# Designing an antibody Fv against a heavy-metal-associated domain

The target is a heavy-metal-associated domain-containing protein from Entomomonas.

Target sequence: MTTVIKFYIADMTCNHCVKTLTTAIQNKEPNAQVEIDLTKHQLSIKSTIKPFDIEQIIKQAGFTPQPI

Starting heavy (HC) and light (LC) variable domains, each numbered sequentially: VH: QVQLQESGPGLVKPSETLSLTCTVSGYSGSKVYTENWIRQPFGKGLEWMGYILHFGSTTFNPSLKNRVTISRDTSKNQFSLKLSSVTAADTAVYYCARIDLKKFSYYWGQGTTVTVSS VL: DIQMTQSPSSLSASVGDRVTITCRASQDIDKDLNWYQQKPGKAPKLLIYYADTLESGVPSRFSGSGSGTDYTFTISSLQPEDIATYFCQQDYGFTETFGGGTKLEIK

Structure prediction before any mutation:
Amino acid sequence: MTTVIKFYIADMTCNHCVKTLTTAIQNKEPNAQVEIDLTKHQLSIKSTIKPFDIEQIIKQAGFTPQPI
Amino acid sequence: QVQLQESGPGLVKPSETLSLTCTVSGYSGSKVYTENWIRQPFGKGLEWMGYILHFGSTTFNPSLKNRVTISRDTSKNQFSLKLSSVTAADTAVYYCARIDLKKFSYYWGQGTTVTVSS
Amino acid sequence: DIQMTQSPSSLSASVGDRVTITCRASQDIDKDLNWYQQKPGKAPKLLIYYADTLESGVPSRFSGSGSGTDYTFTISSLQPEDIATYFCQQDYGFTETFGGGTKLEIK
């Protein structure tokens, strides 16, 4: 089941952060559609995996996600 | 004080695998970083070979594809380079580097020369 | 893969001169460009990151500018200790590439 899941990530502030988080998510879910808006510190994911699992991937990559 | 030190054989025979290790000490930066290998033939420019992210994912220079492996041994604070099927064109100074992606701190080793010769 | 074209490949200038080095990326790299100084026998030293931000401890005579595909590194008043090779590096893509370098000499 595919859903769009959004996170606010205050410590996602540069393109290095974007590349790192995109890599982390796509390593676990190669088909995930990741969209990032750096000006809003927002990451949006269209994927079949559960929101909690995505949240853990972001935390394990070294970032602080807040579901929104 | 962050310190990086390259180690490994200075001479490698053609067709064999070049293997280097970088030992990292004194690091207290963020937990979001890359560990990189960069090489430089004598008198020439820098070539990025690849990196390993703090969570283990690797990315390599496409021009070196299928010859480069980068791995990490966290218990020893080490990361390693393997470059297979070497030729004389692989003779260079090899640098390891750790780049803190949140603080934009760049730490380089002093480099080690590897010569590919019979 | 993002190509970096750095010019000039070598440059000779007098102490006190303004020195300008350019890098052109094959695509928009959104200011994810670094400038390094390398002295003979030494590892590269980061001077400028994100196109225009000086690394801690770097003298203010060094500066960077640019956006999109075109980036410029400037030494406002060349000093004898600035003899080195200078490299740009893009850090936008999933791979990283360096410019070919500019060897700077003092007349």
């Amino acid at each position: 089941m595919t859903t769009v899941i959004k996170f606010y990530i205050a410590d996602m502030t540069c393109n290095h952060c974007v590349k790192t988080l995109t890599t982390a998510i796509q390593n676990k879910e190669p088909n995930a559609q990741v969209e990032i808006d750096l000006t809003k510190h927002q990451l949006s994911i269209k994927s079949t995996i559960k929101p909690f699992d995505i949240e853990q991937i972001i935390k394990q990559a070294g970032f602080t996600p807040q579901p929104i | 004080q962050v310190q990086l030190q390259e180690s490994g054989p200075g001479l490698v025979k053609p067709s064999e695998t070049l293997s280097l290790t970088c030992t990292v000490s004194g690091y207290s930066g963020s937990k979001v970083y890359t560990e990189n290998w960069i090489r430089q033939p004598f008198g020439k420019g820098l070539e990025w070979m690849g990196y390993i992210l703090h969570f283990g994912s690797t990315t390599f220079n496409p021009s070196l594809k299928n010859r480069v492996t980068i791995s990490r041994d966290t218990s020893k604070n080490q990361f390693s380079l393997k470059l297979s099927s070497v030729t004389a064109a692989d003779t260079a100074v090899y640098y390891c580097a750790r780049i803190d992606l949140k603080k934009f701190s760049y730490y380089w080793g002093q480099g080690t020369t590897v010569t590919v010769s019979s | 893969d993002i190509q970096m074209t750095q010019s000039p490949s070598s440059l000779s200038a007098s102490v006190g001169d303004r020195v300008t080095i350019t890098c052109r990326a094959s695509q928009d790299i959104d200011k994810d460009l670094n400038w390094y100084q390398q002295k003979p026998g030494k590892a590269p030293k980061l001077l400028i990151y994100y196109a225009d931000t000086l690394e801690s401890g770097v003298p203010s005579r060094f500066s960077g500018s640019g956006s999109g595909t075109d980036y410029t590194f400037t030494i406002s008043s060349l000093q004898p200790e600035d003899i080195a090779t200078y490299f740009c590096q893009q850090d936008y893509g999933f791979t990283e590439t360096f410019g070919g370098g500019t060897k700077l000499e003092i007349k």

Every structure and outcome here comes from computational prediction, and none is measured in an assay.

## Step 1: HC L101K and LC D91H

Does the HC L101K, LC D91H variant retain, exceed or fall short of the starting design's predicted binding?

Result: It falls far short, so the starting design remains the incumbent. HC Leu101 rests against target His16, while LC Asp91 hydrogen-bonds to that histidine and forms a salt bridge with target Lys19. The variant cannot be placed reliably. A more positive surface may suit these target residues poorly, but neither substitution can be blamed alone.

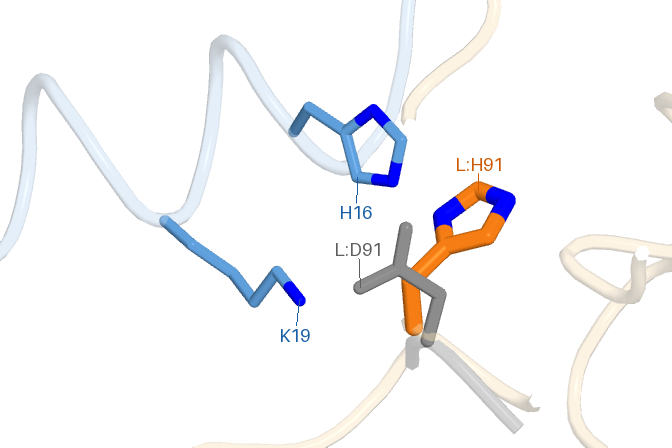
LC D91H is overlaid on the earlier design's pose, with the old side chain gray, the new one orange, and target His16 and Lys19 blue. These views use one predicted model apiece and draw its polar contacts as dashes; the text follows the consensus of the predictions, so the two can differ.

## Step 2: HC F55Y

Does HC F55Y strengthen the binder's modelled hold on the target?

Result: No, predicted binding weakens, and HC Phe55 stays. Its ring lies against target Thr20, Thr23, Ala24 and Ala61, whereas tyrosine yields no dependable model of the complex. The added hydroxyl may be hard to accommodate on this largely nonpolar helical patch.

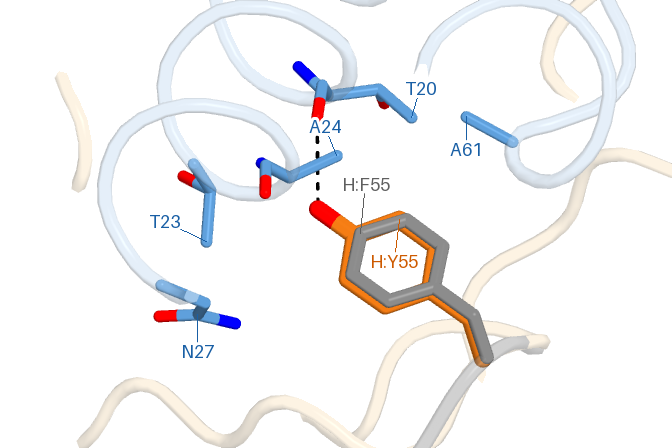
HC F55Y is shown with target Thr20, Thr23, Ala24, Asn27 and Ala61.

## Step 3: LC D32T

Would LC D32T be expected to bind any differently from the incumbent?

Result: No, the prediction is essentially unchanged, and LC Asp32 stays. Threonine still touches target Asn15 but gives up aspartate's hydrogen bond to it. A new salt bridge between LC Glu96 and target Lys19 may offset that loss.

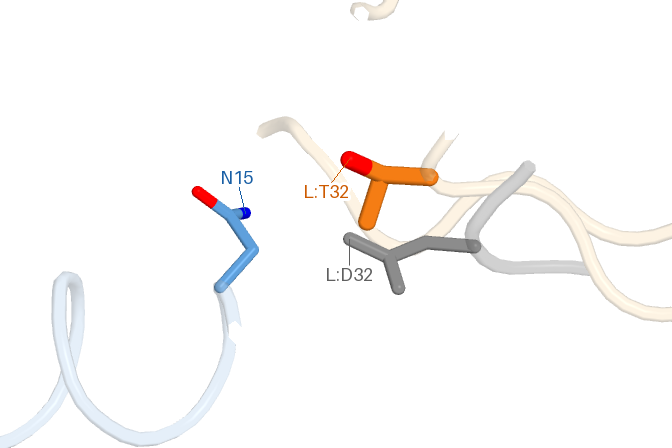
LC D32T is shown beside target Asn15.

## Step 4: HC F55W

Is HC F55W neutral for predicted binding?

Result: No, it is strongly detrimental and is discarded. With tryptophan, the binder has no convincing placement. Since tyrosine also fares poorly, the patch around target Thr23 and Ala24 seems to prefer phenylalanine to larger, more polar rings.

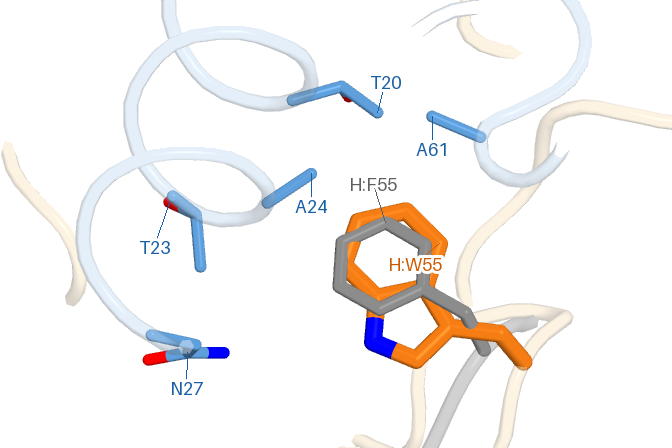
HC F55W is shown with target Thr20, Thr23, Ala24, Asn27 and Ala61.

## Step 5: HC L101A

Is the effect of HC L101A on computed affinity positive, negative or null?

Result: Positive, and the variant becomes the incumbent. Alanine keeps leucine's contact from CDR-H3 to target His16. That histidine now also touches HC Ile99 and hydrogen-bonds with HC Tyr106, while LC Phe94 reaches target Thr22. The smaller side chain probably lets its neighbours settle closer.

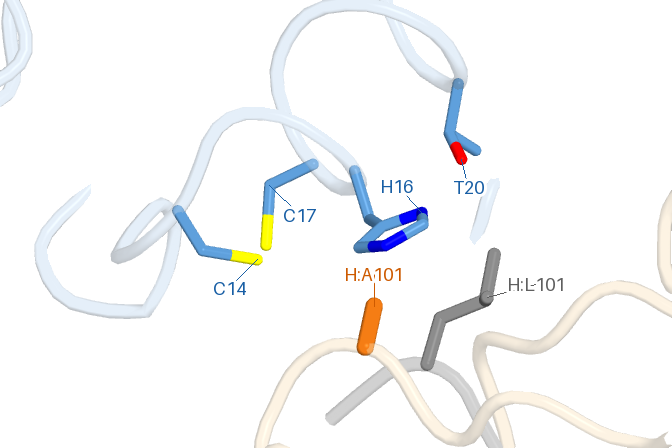
HC L101A is shown with target Cys14, His16, Cys17 and Thr20.

## Step 6: HC L53F

If we swap in HC L53F, is the binder predicted to hold on any differently?

Result: Yes, it holds on better in the model, and the substitution is kept. Leucine at this CDR-H2 position meets target Thr20 and Thr23. Phenylalanine meets both and adds target Lys19, suggesting that its broad ring covers more of the helix.

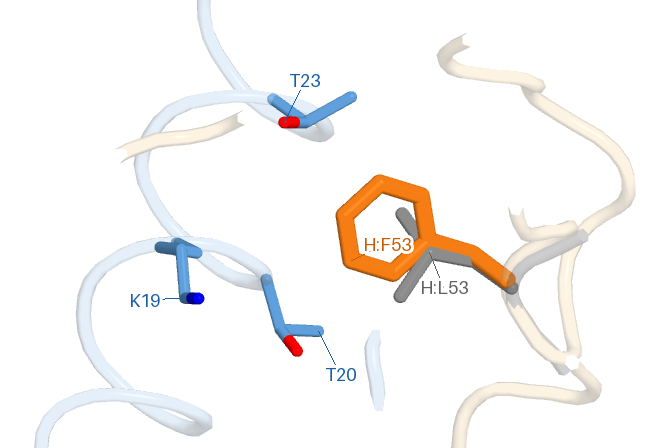
HC L53F is shown with target Lys19, Thr20 and Thr23.

## Step 7: HC K102H

Does HC K102H retain, exceed or fall short of the incumbent's predicted binding?

Result: It falls short, so HC Lys102 stays in CDR-H3. Lysine forms a salt bridge with target Asp11 and a hydrogen bond to the backbone of target Gly62. Histidine loses both, although it still touches target Asp11 and Phe63 and hydrogen-bonds to the former's backbone. The bond from HC Tyr106 to target His16 also disappears. Lysine's reach and charge probably matter here.

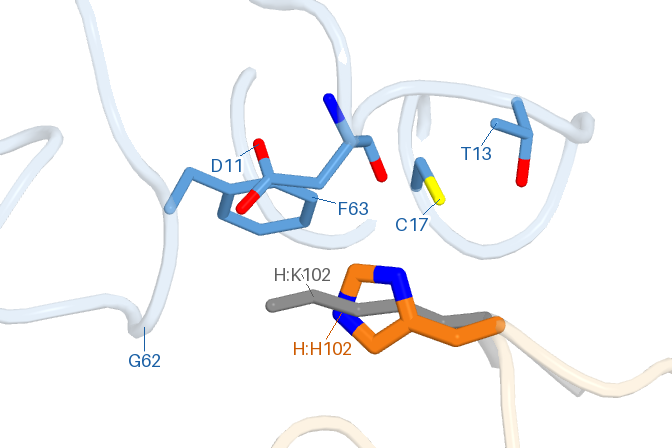
HC K102H is shown with target Asp11, Thr13, Cys17, Gly62 and Phe63.

## Step 8: HC F53V

Does HC F53V strengthen the modelled grip on the target?

Result: No, predicted binding is much weaker, and HC Phe53 remains. The valine variant finds no reliable position on the target. Phenylalanine also outperforms leucine, so a short, branched side chain probably cannot span target Lys19, Thr20 and Thr23.

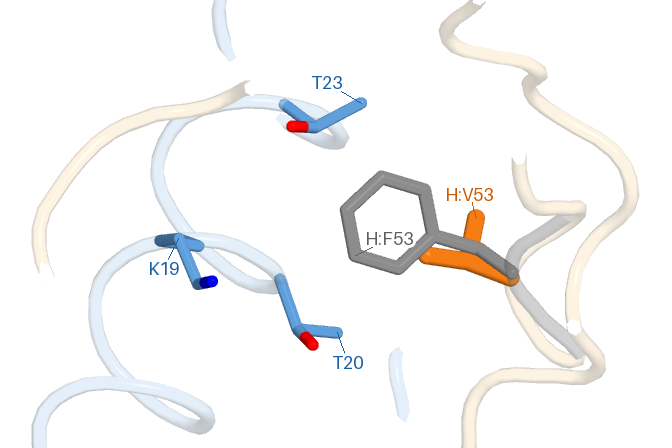
HC F53V is shown with target Lys19, Thr20 and Thr23.

## Step 9: HC V32L

Would HC V32L be expected to bind any differently from the incumbent?

Result: Yes, far more weakly in the prediction, so it is dropped. HC Val32, in CDR-H1, nestles against target Thr20, Gly62 and Phe63, of which leucine keeps only Phe63. HC Ile99 also leaves target His16, and LC Glu96 loses its salt bridge with target Lys19. The longer side chain may push the surfaces out of alignment.

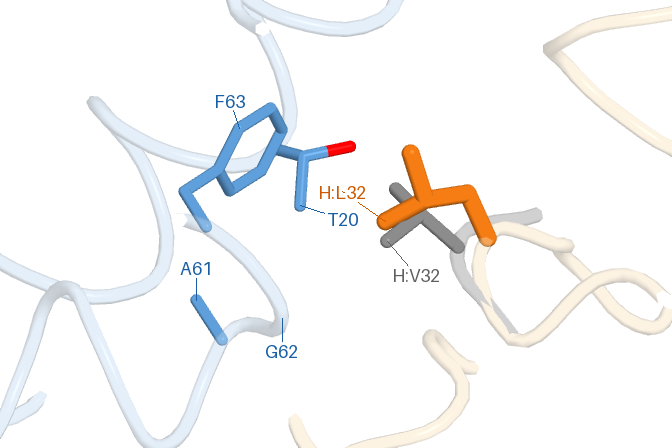
HC V32L is shown with target Thr20, Ala61, Gly62 and Phe63.

## Step 10: HC I99L and LC F94N

Is combining HC I99L with LC F94N neutral for predicted binding?

Result: No, it is highly detrimental, and neither is kept. In the incumbent, HC Ile99 touches target His16, and LC Phe94 lies across target Lys19 and Thr22. The variant's placement is too uncertain to interpret. Lost nonpolar packing is plausible, but this step cannot separate the two substitutions.

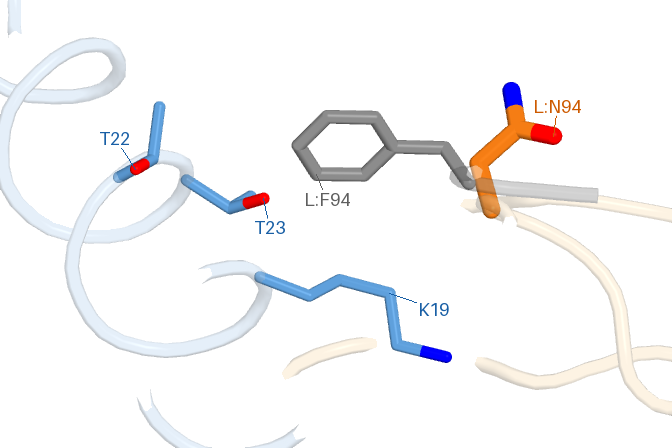
LC F94N is shown with target Lys19, Thr22 and Thr23.

## Step 11: LC D32N

Is the effect of LC D32N on computed affinity positive, negative or null?

Result: Positive, and LC Asn32 joins the incumbent. Both side chains touch target Asn15 from CDR-L1, and LC Asp91 loses its salt bridge with target Lys19, so the contacts do not explain the gain. An amide may suit this spot, but removing the charge seems insufficient alone, since threonine brings no benefit in step 3.

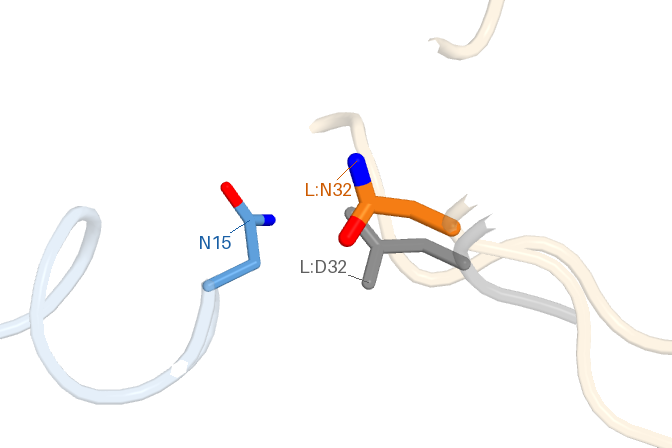
LC D32N is shown beside target Asn15.

## Step 12: HC I99L

If we swap in HC I99L alone, does the predicted hold change?

Result: Yes, the modelled hold weakens sharply, and HC Ile99 stays. Leucine still meets target His16, but further along CDR-H3, HC Lys102 loses its hydrogen bond to the backbone of target Gly62. Isoleucine's branching may help shape the loop. This substitution could also account for step 10, leaving the effect of LC F94N unknown.

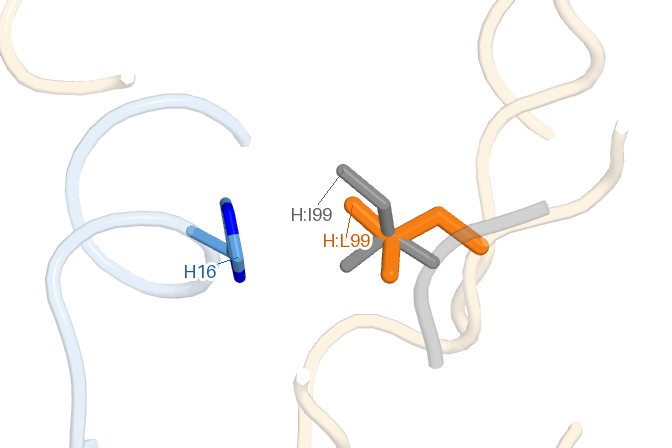
HC I99L is shown beside target His16.

## Step 13: HC I99S

Does HC I99S retain, exceed or fall short of the incumbent's predicted binding?

Result: It falls short and is set aside. Small, polar serine only grazes target His16, where isoleucine sits against it. The penalty is milder than leucine's, which suggests that misplaced bulk costs more here than missing bulk.

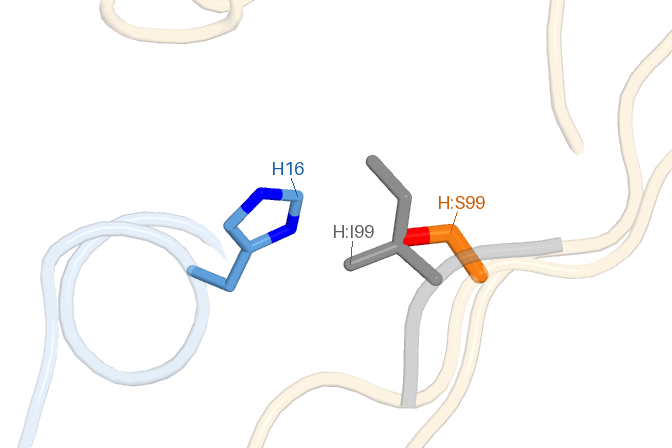
HC I99S is shown beside target His16.

## Step 14: LC G93Y

Does LC G93Y strengthen the binder's modelled hold?

Result: No, predicted binding stays roughly where it was, and LC Gly93 remains. This CDR-L3 position hydrogen-bonds to target Lys19 through its backbone with either residue. The ring adds no contact of its own, and a contact gained between LC Tyr92 and target Asn15 brings no evident benefit.

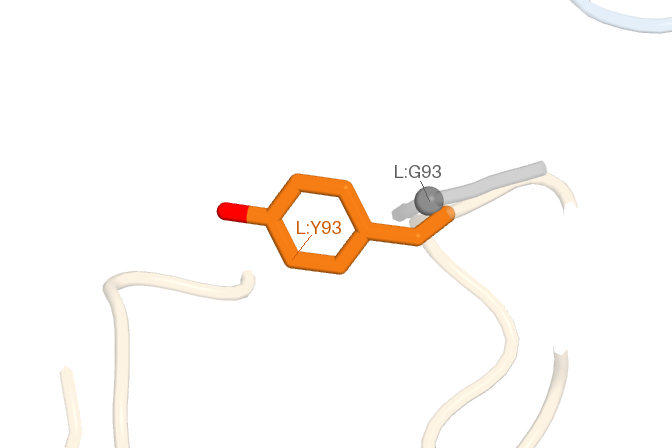
LC G93Y is shown, with no target residue near enough to draw.

## Step 15: HC V32L

Now that the incumbent carries LC Asn32, would HC V32L change its predicted binding?

Result: Yes, it is again predicted to bind far more weakly, so valine stays. Leucine keeps target Gly62 and Phe63 this time, but both it and HC Phe55 lose contact with target Thr20. The same outcome in two backgrounds suggests a snug site with little room for a longer side chain.

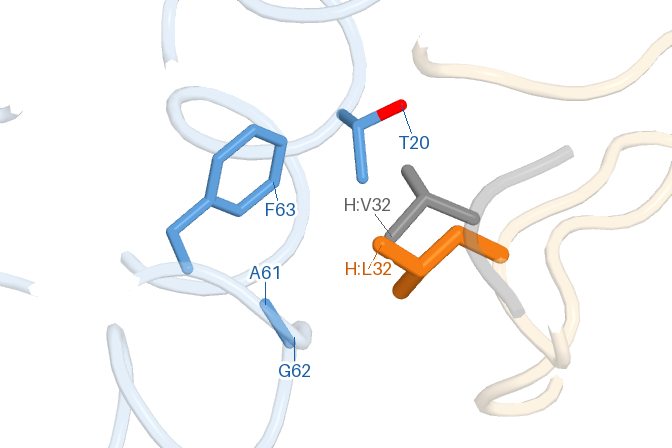
HC V32L is shown with target Thr20, Ala61, Gly62 and Phe63.

## Step 16: HC T34E and HC F104Q

Is combining HC T34E with HC F104Q neutral for predicted binding?

Result: No, it is beneficial, and both are carried forward. In CDR-H1, HC Thr34 has no consistent target contact, whereas glutamate touches and hydrogen-bonds to target His16. In CDR-H3, HC Gln104 keeps phenylalanine's contact with target Cys14 but gives up His16. The histidine may prefer a carboxylate partner to an aromatic neighbour, though neither substitution is tested alone.

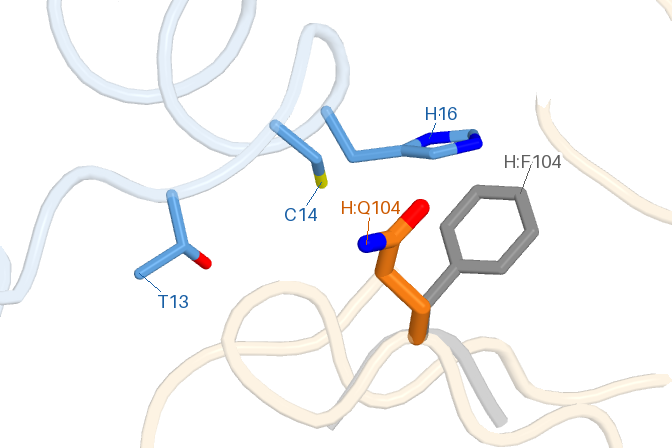
HC F104Q is shown with target Thr13, Cys14 and His16.

## Step 17: LC G93N

Is the effect of LC G93N on computed affinity positive, negative or null?

Result: Negative, so LC Gly93 stays. The backbone hydrogen bond to target Lys19 persists, leaving the decline unexplained by contacts. Size alone is an unlikely cause, because tyrosine is tolerated in step 14.

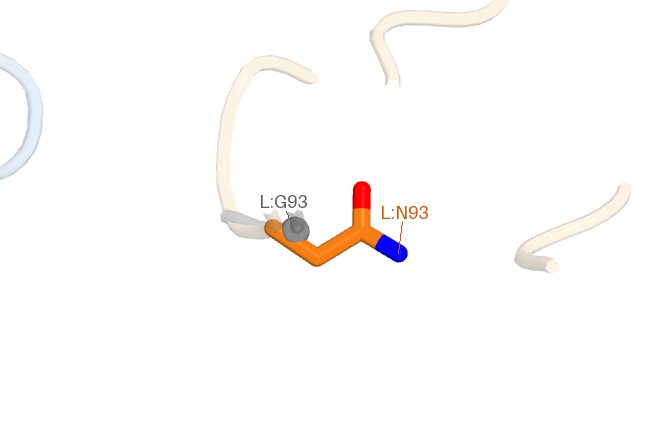
LC G93N is shown, with no target residue near enough to draw.

## What this target wants from a binder

The best design carries HC T34E, L53F, L101A and F104Q with LC D32N, and is predicted to bind far better than the start, through a confidently modelled interface.

Final sequences: VH: QVQLQESGPGLVKPSETLSLTCTVSGYSGSKVYEENWIRQPFGKGLEWMGYIFHFGSTTFNPSLKNRVTISRDTSKNQFSLKLSSVTAADTAVYYCARIDAKKQSYYWGQGTTVTVSS VL: DIQMTQSPSSLSASVGDRVTITCRASQDIDKNLNWYQQKPGKAPKLLIYYADTLESGVPSRFSGSGSGTDYTFTISSLQPEDIATYFCQQDYGFTETFGGGTKLEIK

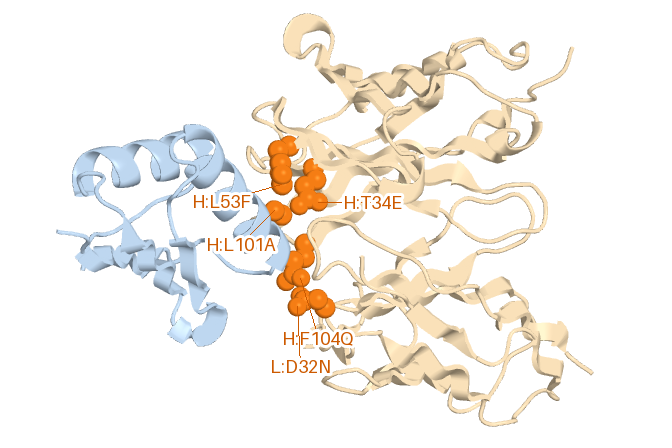
The whole complex shows the target in pale blue, the binder in pale orange, and side chains changed from the start as orange spheres.

The predictions favor phenylalanines at HC 53 and 55, covering the target helix from Lys19 to Ala24, and a compact valine at HC 32 against target Thr20, Gly62 and Phe63. At HC 102, they favor a long, positive lysine reaching target Asp11 and Gly62.

Around target His16, they favor isoleucine at HC 99, a small alanine at HC 101, and acidic hydrogen-bond partners at LC 91 and HC 34, the latter tested only alongside HC Gln104. Asparagine at LC 32 suits target Asn15, while LC Phe94, Glu96 and the Gly93 backbone engage target Lys19.

They disfavor larger rings at HC 55, valine at HC 53, leucine at HC 32 or 99, serine at HC 99, histidine at HC 102, asparagine at LC 93, and pairing HC Lys101 with LC His91.